A binder for this site on a bacterial BON domain-containing protein has to satisfy several kinds of chemistry at once. The target presents a helix with exposed nonpolar side chains, a strand edge whose backbone can form hydrogen bonds, and loops that mix tryptophans with acidic residues. Covering them displaces water, which tends to help at nonpolar surfaces but is costly wherever a polar group is left without a partner.

Target sequence: MTEHTSKDPIKAIKALLTDELHIDAVHFPVDVKSENGSIIIEGTVEKISQKKRAMLYAMGLAGITGIIDRLRVRPSSHMSDAQIRDHLYGAFAGESAFKGLKLDAEVTGGIVDLEGEVWSLSHKRLAGALAWWVPGSIDVINSIEVVPAEQDSDDEVSDALRLILEKDRLVDAASLKVSTKEWIVTLEGVAGSFEEKEAAEDDAWFTWGVNGVVNNILVDPTSIHKLP

The starting design, an 84-residue minibinder: GTKELIESNINKLSNILKFRAQNSPEYKQGIIPFSSPLNMRIQELVGKLRELLDRYDKGKFTKADFKELMKIKEQVKEAEIEAQ

The predicted pose of the binder on its target:
């Protein structure tokens, strides 16, 4: 008897978490349950990629009336909401691209809610990345409005991600190539370490609007262009 | 190739659902509603594409499946226009 993966949305999501996302259920349990026809997905995952991939998969399931996304990402370190807010406002103040812009961040339980107005999608994406880079952040809700409205595109995603990579101290952006097709980012080039390769991939996932990442970065520990 | 075409159309539909969710007032609370007819149609198309992808991965993809894929491709285009 062949079981259809789409017949039971909870079973389908649980299979994805185990078989495709390789979530360690012992250390990172994720609860998937139904309430009033909506599917609730709750827990902490190791990587932003796992959260985004799980949510994109669940959105495409038939026979449900909604999804409640309560997946959070393991923080790099524990920080209070005040510490996260202060760190983020410091990052905004130090970013010359944000001079004259009024950005607001509200932090509740490690979840950063960004609001305000900017004049470009690259500003919105950079602000989101800065919020994700705060070590205590477990989720970022990017409600920044682009005024006047700017049409989004694959090229806009690539341009914003190049800017983000250039500002990431863990990454030598000059050694990397970024391209985007249909909201899937492809990373290519050479990194000096696995940590650098992972940092670049995380930056792509932190970029607002990215649906997927193909990480073709080659790790060469003998590279003379290693970052300090 | 054929696998990339299936995956591309799944991604196009998923992006429509994501964009519509992000623009809903419930999104800050993590709520993604699917009650609209467009969202329900998109979910059905994603399901069909996932079945085709599974058949492709198992080496069971036929000429009839390719014809179905081409039909679905047009329905994805219609959904993109409707979502604008």
């Amino acid at each position: 008897m062949t079981e259809h993966t789409s017949k039971d949305p909870i079973k389908a999501i649980k299979a994805l978490l185990t078989d495709e996302l390789h979530i360690d259920a012992v250390h990172f349990p994720v609860d998937v349950k139904s309430e009033n026809g909506s599917i609730i997905i709750e827990g902490t995952v190791e990587k932003i990629s796992q959260k985004k991939r799980a949510m994109l998969y669940a959105m495409g399931l038939a026979g449900i009336t909604g999804i409640i996304d309560r997946l959070r990402v393991r923080p790099s370190s524990h920080m209070s909401d005040a510490q996260i807010r202060d760190h983020l406002y410091g990052a905004f103040a130090g970013e010359s691209a944000f001079k004259g812009l009024k950005l607001d961040a509200e932090v509740t339980g490690g979840i950063v809610d960004l609001e305000g107005e900017v004049w470009s999608l690259s500003h919105k994406r950079l602000a989101g990345a800065l919020a994700w880079w705060v070590p205590g952040s477990i989720d970022v809700i990017n409600s920044i409005e682009v005024v006047p409205a700017e049409q989004d595109s694959d090229d806009e995603v690539s341009d914003a991600l190049r800017l983000i990579l250039e500002k990431d101290r863990l990454v030598d952006a000059a050694s990397l190539k970024v391209s985007t097709k249909e909201w899937i980012v492809t990373l290519e080039g050479v990194a000096g370490s696995f940590e650098e390769k992972e940092a670049a991939e995380d930056d792509a996932w932190f970029t607002w609007g990215v649906n997927g990442v193909v990480n073709n970065i080659l790790v060469d520990p003998t590279s003379i262009h290693k970052l300090p | 190739g054929t696998k990339e075409l299936i995956e591309s159309n799944i991604n196009k539909l998923s992006n429509i659902l994501k964009f519509r969710a992000q623009n809903s007032p419930e999104y800050k609370q993590g709520i993604i509603p699917f009650s609209s007819p467009l969202n329900m149609r998109i979910q059905e198309l994603v399901g069909k594409l996932r079945e085709l992808l599974d058949r492709y991965d198992k080496g069971k993809f036929t000429k009839a499946d390719f014809k179905e894929l081409m039909k679905i491709k047009e329905q994805v285009k219609e959904a993109e226009i409707e979502a604008q």

All structures and binding outcomes here are computed estimates, and none has been checked by experiment. The binder meets the target with two helices and the segment between them, which includes a short strand. Each variant makes a single edit to the best design so far and is compared with it.

## Variant 1: position 32

What follows from changing I to K at position 32, in the binder's strand?

Prediction: The variant underperforms the starting design in silico by a wide margin. Binder I32 rests against target M59 and pairs its backbone with target I67. With lysine, no reliable bound arrangement emerges. Lysine has the same backbone groups, so the likely problem is a charge placed against a nonpolar surface.

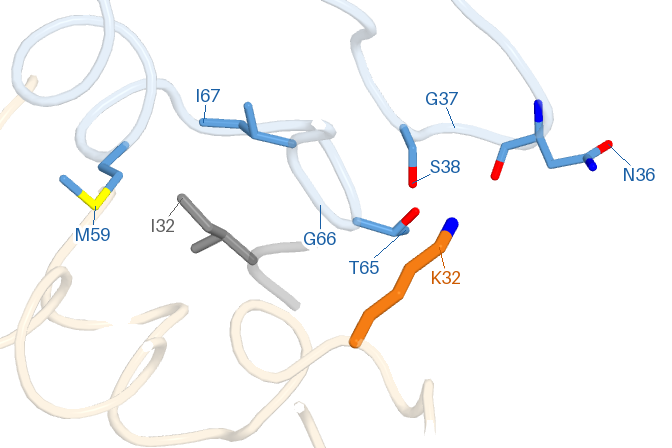
I to K at position 32, laid onto the earlier design's pose near target M59 and I67, with the old side chain gray, the new one orange and target residues blue. Dashes in these pictures mark polar contacts in a single prediction; only those that persist from model to model count as bonds in the text.

## Variant 2: position 47

How does the design respond to G to L at position 47, in its second helix?

Prediction: It underperforms heavily in silico. Binder G47 only grazes target G60, and the leucine variant cannot be placed on the target with confidence. A position with so little contact may still matter, perhaps because the absence of a side chain lets the two helices approach closely.

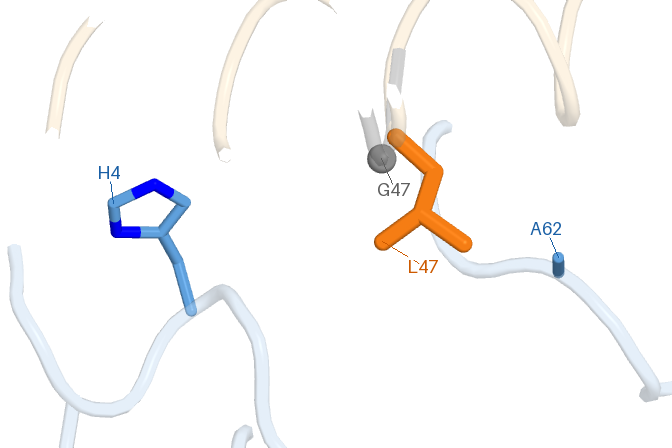
G to L at position 47, with target H4 and A62.

## Variant 3: position 50

What does R to E at position 50, also in the second helix, do?

Prediction: This edit greatly underperforms in silico. Binder R50 hydrogen-bonds to the backbone of target Y57 and lies against Y57 and G60. Glutamate gives no dependable complex, plausibly because it is shorter and cannot donate a hydrogen bond to a backbone carbonyl.

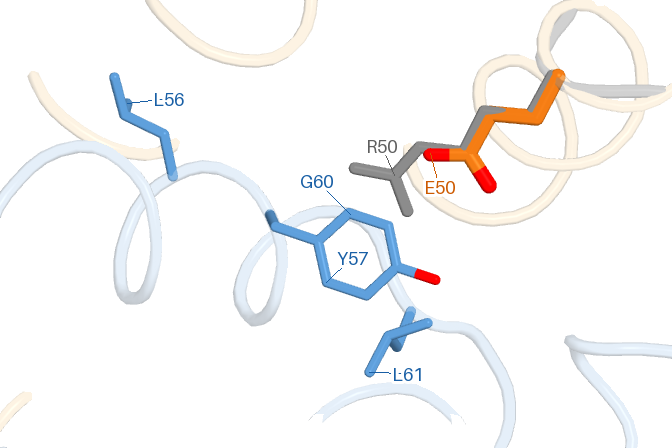
R to E at position 50, laid onto the earlier pose beside target Y57 and G60.

## Variant 4: position 46

One helical turn earlier, how does V to D at position 46 fare?

Prediction: In silico, it underperforms severely. Binder V46 covers target G60, where the lack of a side chain leaves the helix backbone accessible. The aspartate variant has no clear placement, and the cost of stripping water from an unpaired carboxylate is a probable reason.

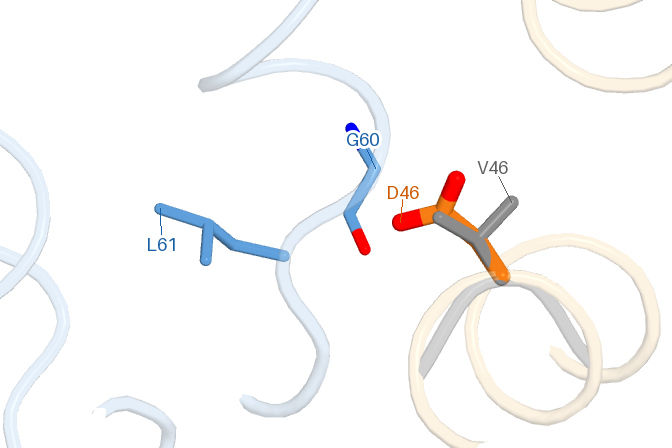
V to D at position 46, laid onto the earlier pose beside target G60 and L61.

## Variant 5: position 17

In the first helix, what comes of L to M at position 17?

Prediction: The variant performs about the same in silico, and the edit is not kept. Methionine touches target M59 as leucine does, consistent with their similar size and nonpolar character. Binder S14, F19 and I32 gain contacts with target L56, G209 and I67, respectively, without an evident benefit.

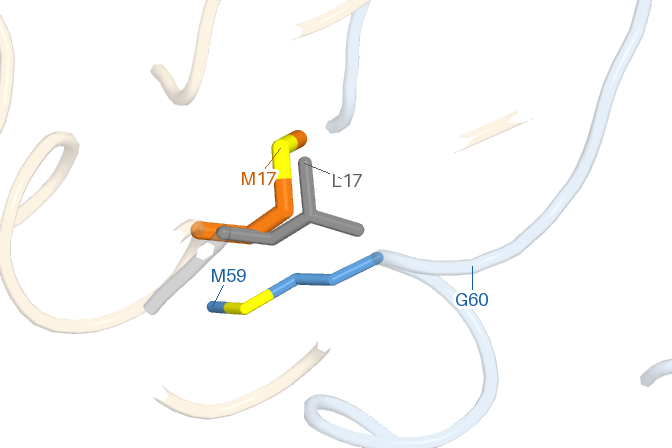
L to M at position 17, with target M59 and G60.

## Variant 6: position 28

What is the effect of K to D at position 28, in the loop after the first helix?

Prediction: Aspartate underperforms lysine in silico by a large margin. Binder K28 forms salt bridges with target D113 and E115, whereas the variant yields no trustworthy complex. Reversing the charge presumably turns attraction to this acidic patch into repulsion.

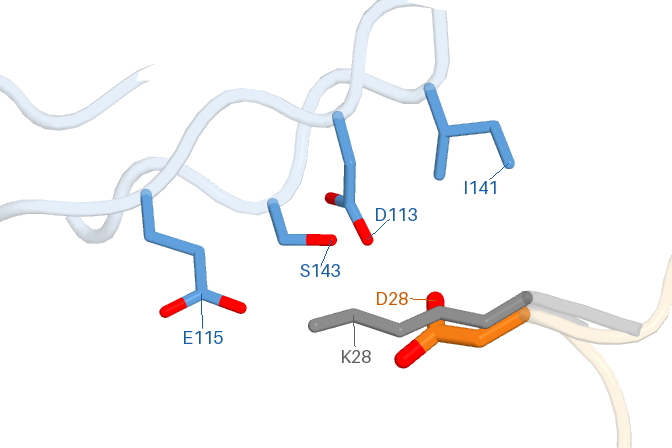
K to D at position 28, with target D113 and E115.

## Variant 7: position 50

How does R to A at position 50 compare with the best design so far?

Prediction: It strongly underperforms in silico. Alanine suits a helix but lacks arginine's reach and its hydrogen bond to the backbone of target Y57, and the binder's placement becomes uncertain. Since alanine is neutral, glutamate's negative charge is unlikely to be the whole explanation for the earlier result here.

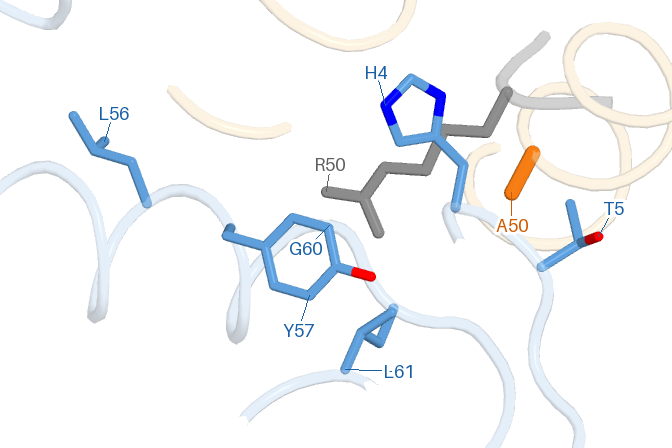
R to A at position 50, with target L56, Y57, G60 and L61.

## Variant 8: position 50

What happens with R to T at position 50?

Prediction: Threonine also underperforms sharply in silico, with no convincing bound structure. Its hydroxyl can donate a hydrogen bond, but probably sits too near the binder's own backbone to reach target Y57 as arginine does. Its branched shape is also less suited to a helix.

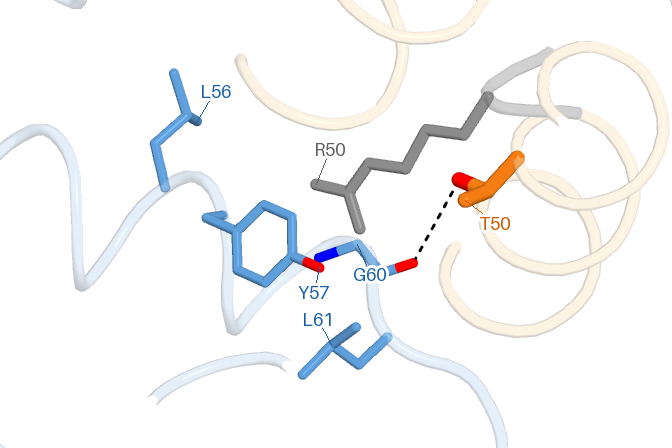
R to T at position 50, with target Y57 and G60.

## Variant 9: position 50

Where does R to Y at position 50 leave the design?

Prediction: The variant underperforms by a long way in silico. Tyrosine offers both bulk and a hydrogen-bond donor, yet no reliable arrangement replaces arginine's contacts with target Y57 and G60. Together, the edits at this position suggest a need for arginine's combination of length, flexibility and a positively charged donor group.

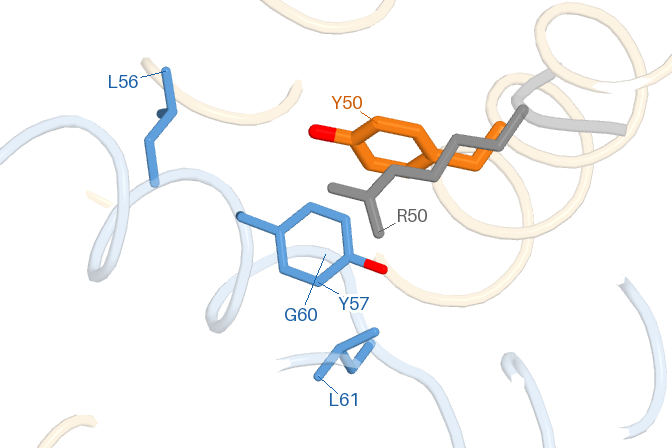
R to Y at position 50, with target Y57, G60 and L61.

## Variant 10: position 11

Back in the first helix, what does N to W at position 11 bring?

Prediction: It underperforms in silico. Binder N11 hydrogen-bonds to target N211 and the backbone of target E182, while touching I184 in the nearby strand. The tryptophan variant has no well-defined placement, suggesting that a large ring cannot reproduce the small amide's polar fit.

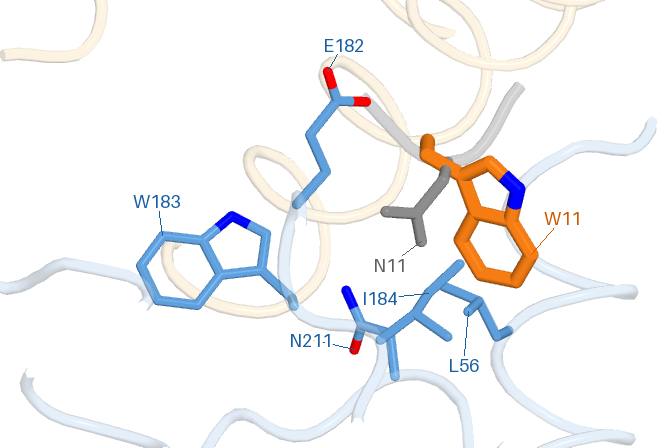
N to W at position 11, with target E182, I184 and N211.

## Variant 11: position 11

How does N to G at position 11 turn out?

Prediction: Glycine underperforms the best design so far by a wide margin in silico, and the bound arrangement is again uncertain. Like tryptophan, it removes the amide that meets target E182 and N211. It also leaves nothing to rest on target I184 and may loosen the binder's helix, which could explain the larger loss.

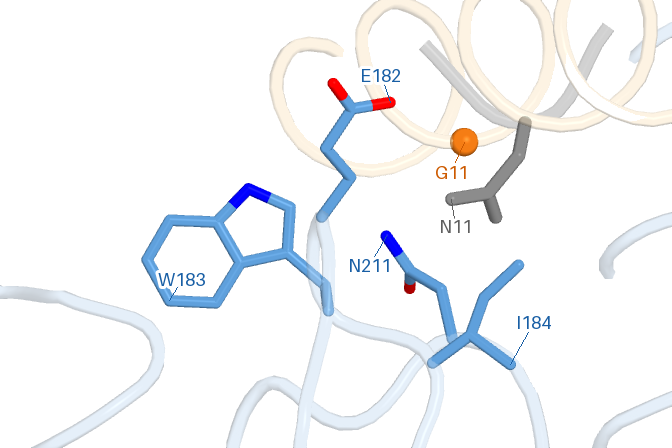
N to G at position 11, with target E182, W183, I184 and N211.

## Variant 12: position 17

What results from L to Y at position 17?

Prediction: In silico, this variant greatly underperforms. Leucine sits against target M59, but tyrosine produces no credible complex. Given that methionine is tolerated, the position appears to accept a medium nonpolar side chain and to have trouble with a broad, rigid ring bearing a hydroxyl.

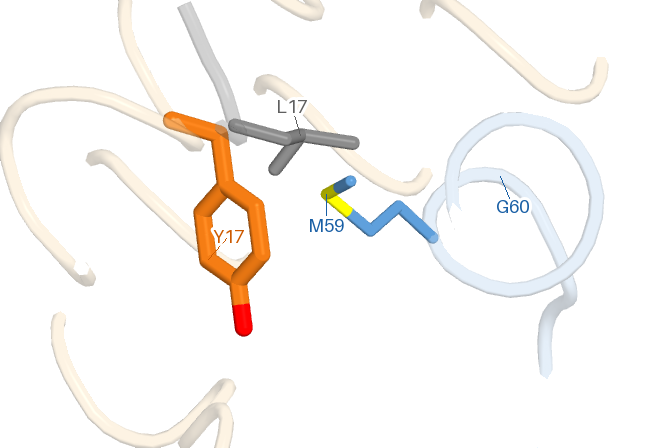
L to Y at position 17, with target M59 and G60.

## Variant 13: position 43

In the second helix, what is the outcome of Q to E at position 43?

Prediction: The edit underperforms heavily in silico. Binder Q43 lies against target L61 and hydrogen-bonds to the backbone of M59 and L61, at the end of the target helix. Glutamate has nearly the same shape but gives no dependable placement. It probably loses the amide's donor role and points a negative charge toward carbonyl oxygens.

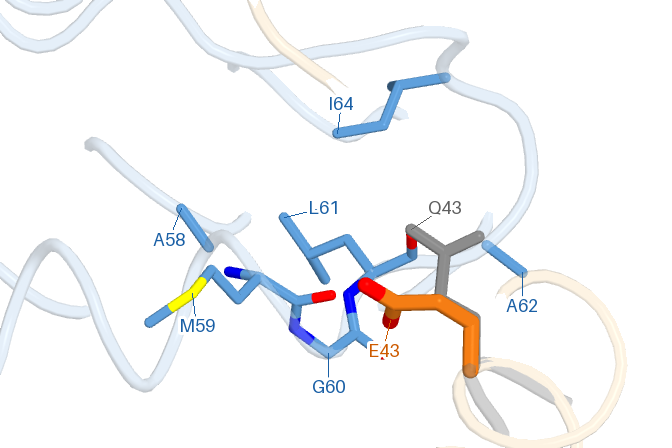
Q to E at position 43, laid onto the earlier pose near target M59, L61 and I64.

## Variant 14: position 14

How does S to L at position 14, in the first helix, affect the design?

Prediction: The variant outperforms the starting design in silico by a large margin and becomes the best design so far. Serine only brushes target L56, while leucine settles against it, likely burying more nonpolar surface. Leucine also favors a helix more than serine does. Elsewhere, binder I32 gains contact with target I67, and binder E51 with target T5.

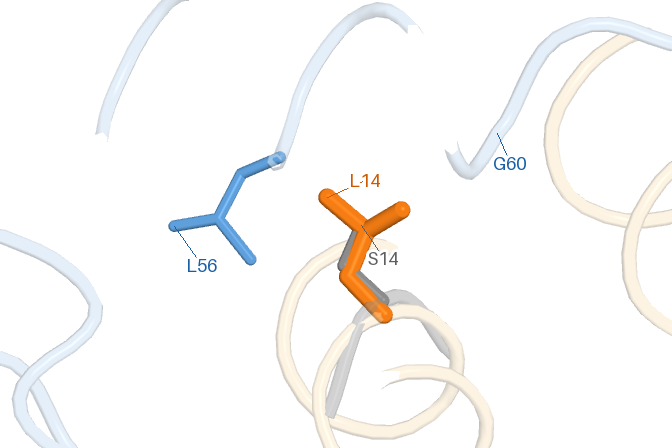
S to L at position 14, with target L56 and G60.

## Variant 15: position 19

With binder L14 in place, what does F to R at position 19 do in the same helix?

Prediction: Arginine outperforms phenylalanine in silico and is carried forward. Binder F19 leans on target W183, whereas R19 lies against target W208 and forms a salt bridge with target D152. That pairing seems to outweigh the nearby positive charge of target R125. Binder K18 also shifts a hydrogen bond from the backbone of target G209 to that of V210, and binder K28 adds packing against target D113.

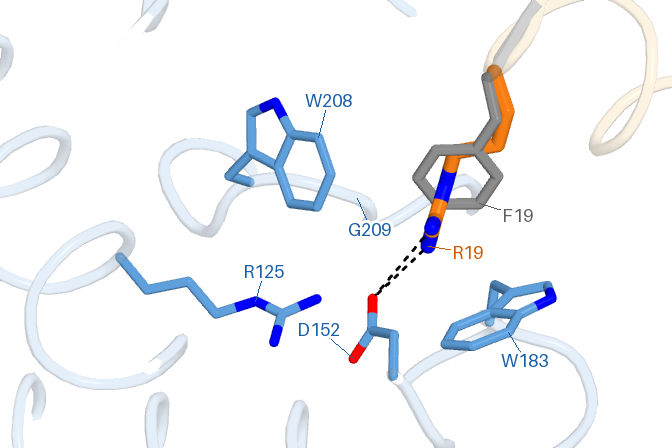
F to R at position 19, with target R125, D152, W183 and W208.

## Variant 16: position 34

In the design carrying L14 and R19, how does F to L at position 34, just past the strand, fare?

Prediction: It outperforms the best design so far in silico, so this edit is kept too. Leucine gives up phenylalanine's contact with target M59 but retains the packing along I64 through I67 and the backbone hydrogen bond with T65. Binder I32 picks up target M59, and binder S35 now touches target T65 and pairs with its backbone. The smaller side chain may let the loop seat better, although binder K28, Q43 and R50 lose packing against target D113, A62 and G60, respectively.

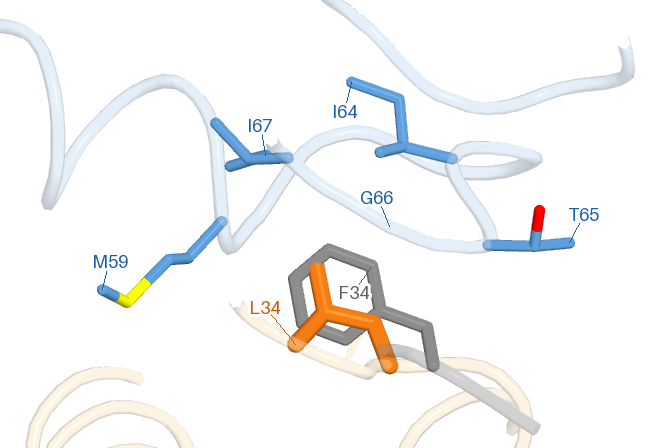
F to L at position 34, with target M59 and I64 through I67.

## Variant 17: position 51

What comes of E to F at position 51, in the second helix?

Prediction: The variant roughly matches the best design so far in silico, and glutamate stays. In that design, binder E51 has no consistent target contact, and phenylalanine merely skims target M1 and H4, probably burying little surface. A salt bridge gained between binder K12 and target E182 brings no evident advantage.

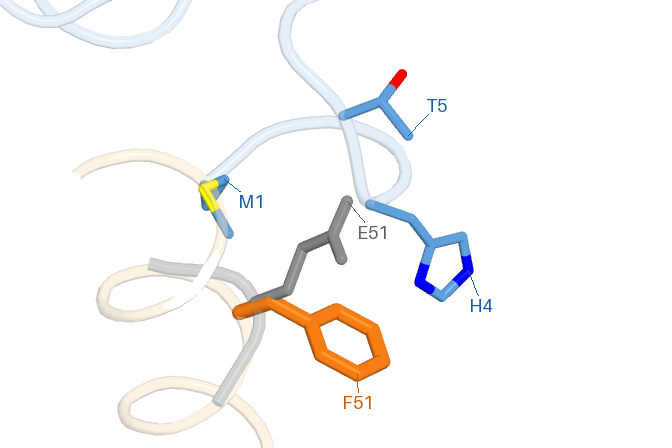
E to F at position 51, with target M1, H4 and T5.

## Variant 18: position 27

In the loop before the strand, what is the effect of Y to F at position 27?

Prediction: The two designs are about level in silico, so tyrosine is retained. Either ring rests on target I141, which suggests that the hydroxyl contributes little here.

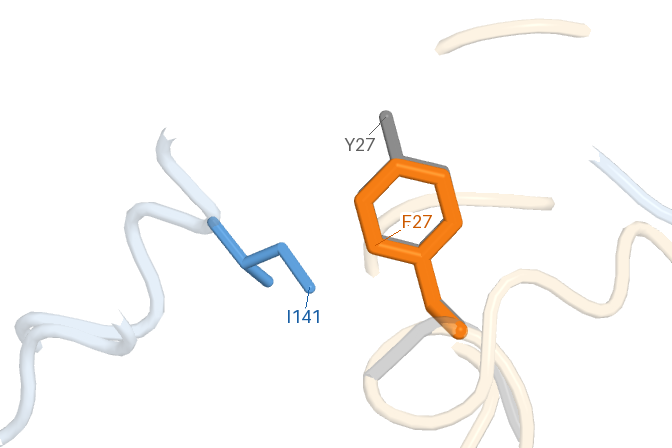
Y to F at position 27, with target I141.

## The design and its interface

The best design overall combines S to L at position 14, F to R at position 19 and F to L at position 34. It far outperforms the starting design in silico, and its interface is predicted with confidence.

Its sequence: GTKELIESNINKLLNILKRRAQNSPEYKQGIIPLSSPLNMRIQELVGKLRELLDRYDKGKFTKADFKELMKIKEQVKEAEIEAQ

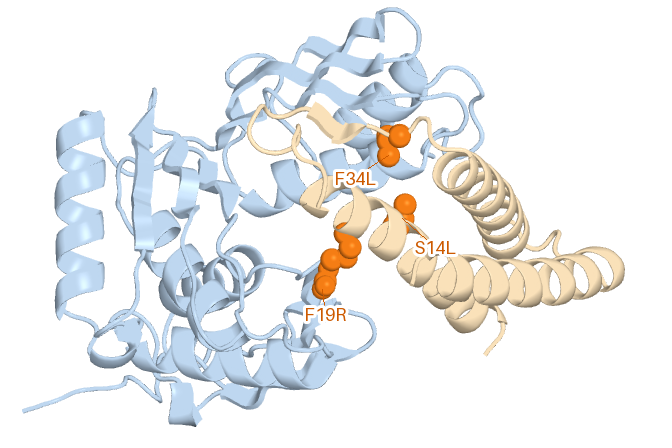
The whole final complex, with the target pale blue, the binder pale orange and the edited side chains L14, R19 and L34 as orange spheres.

Along the target helix, the predictions favor moderately sized nonpolar side chains: leucine at binder position 14 against target L56, leucine or methionine at 17 against M59, and valine at 46 over G60, with glycine retained at 47. The backbone of that helix appears to call for hydrogen-bond donors of the right reach, supplied by binder Q43 and R50. At the target's strand edge and adjoining loop, the favored design pairs its backbone through G30, I32, L34 and S35, with aliphatic side chains at 32 and 34.

The predictions also favor positive charges opposite acidic groups, with binder K28 facing target D113 and E115, and binder R19 facing target D152 beside W208. Binder N15 and K18 provide hydrogen bonds to target N211. Asparagine is preferred at binder position 11, though in the final model it retains only its packing on target I184.

The choices to avoid, as modeled, are acidic residues at binder positions 28, 43, 46 and 50, lysine at 32, tyrosine at 17, leucine at 47, glycine or tryptophan at 11, and short or aromatic replacements for R50.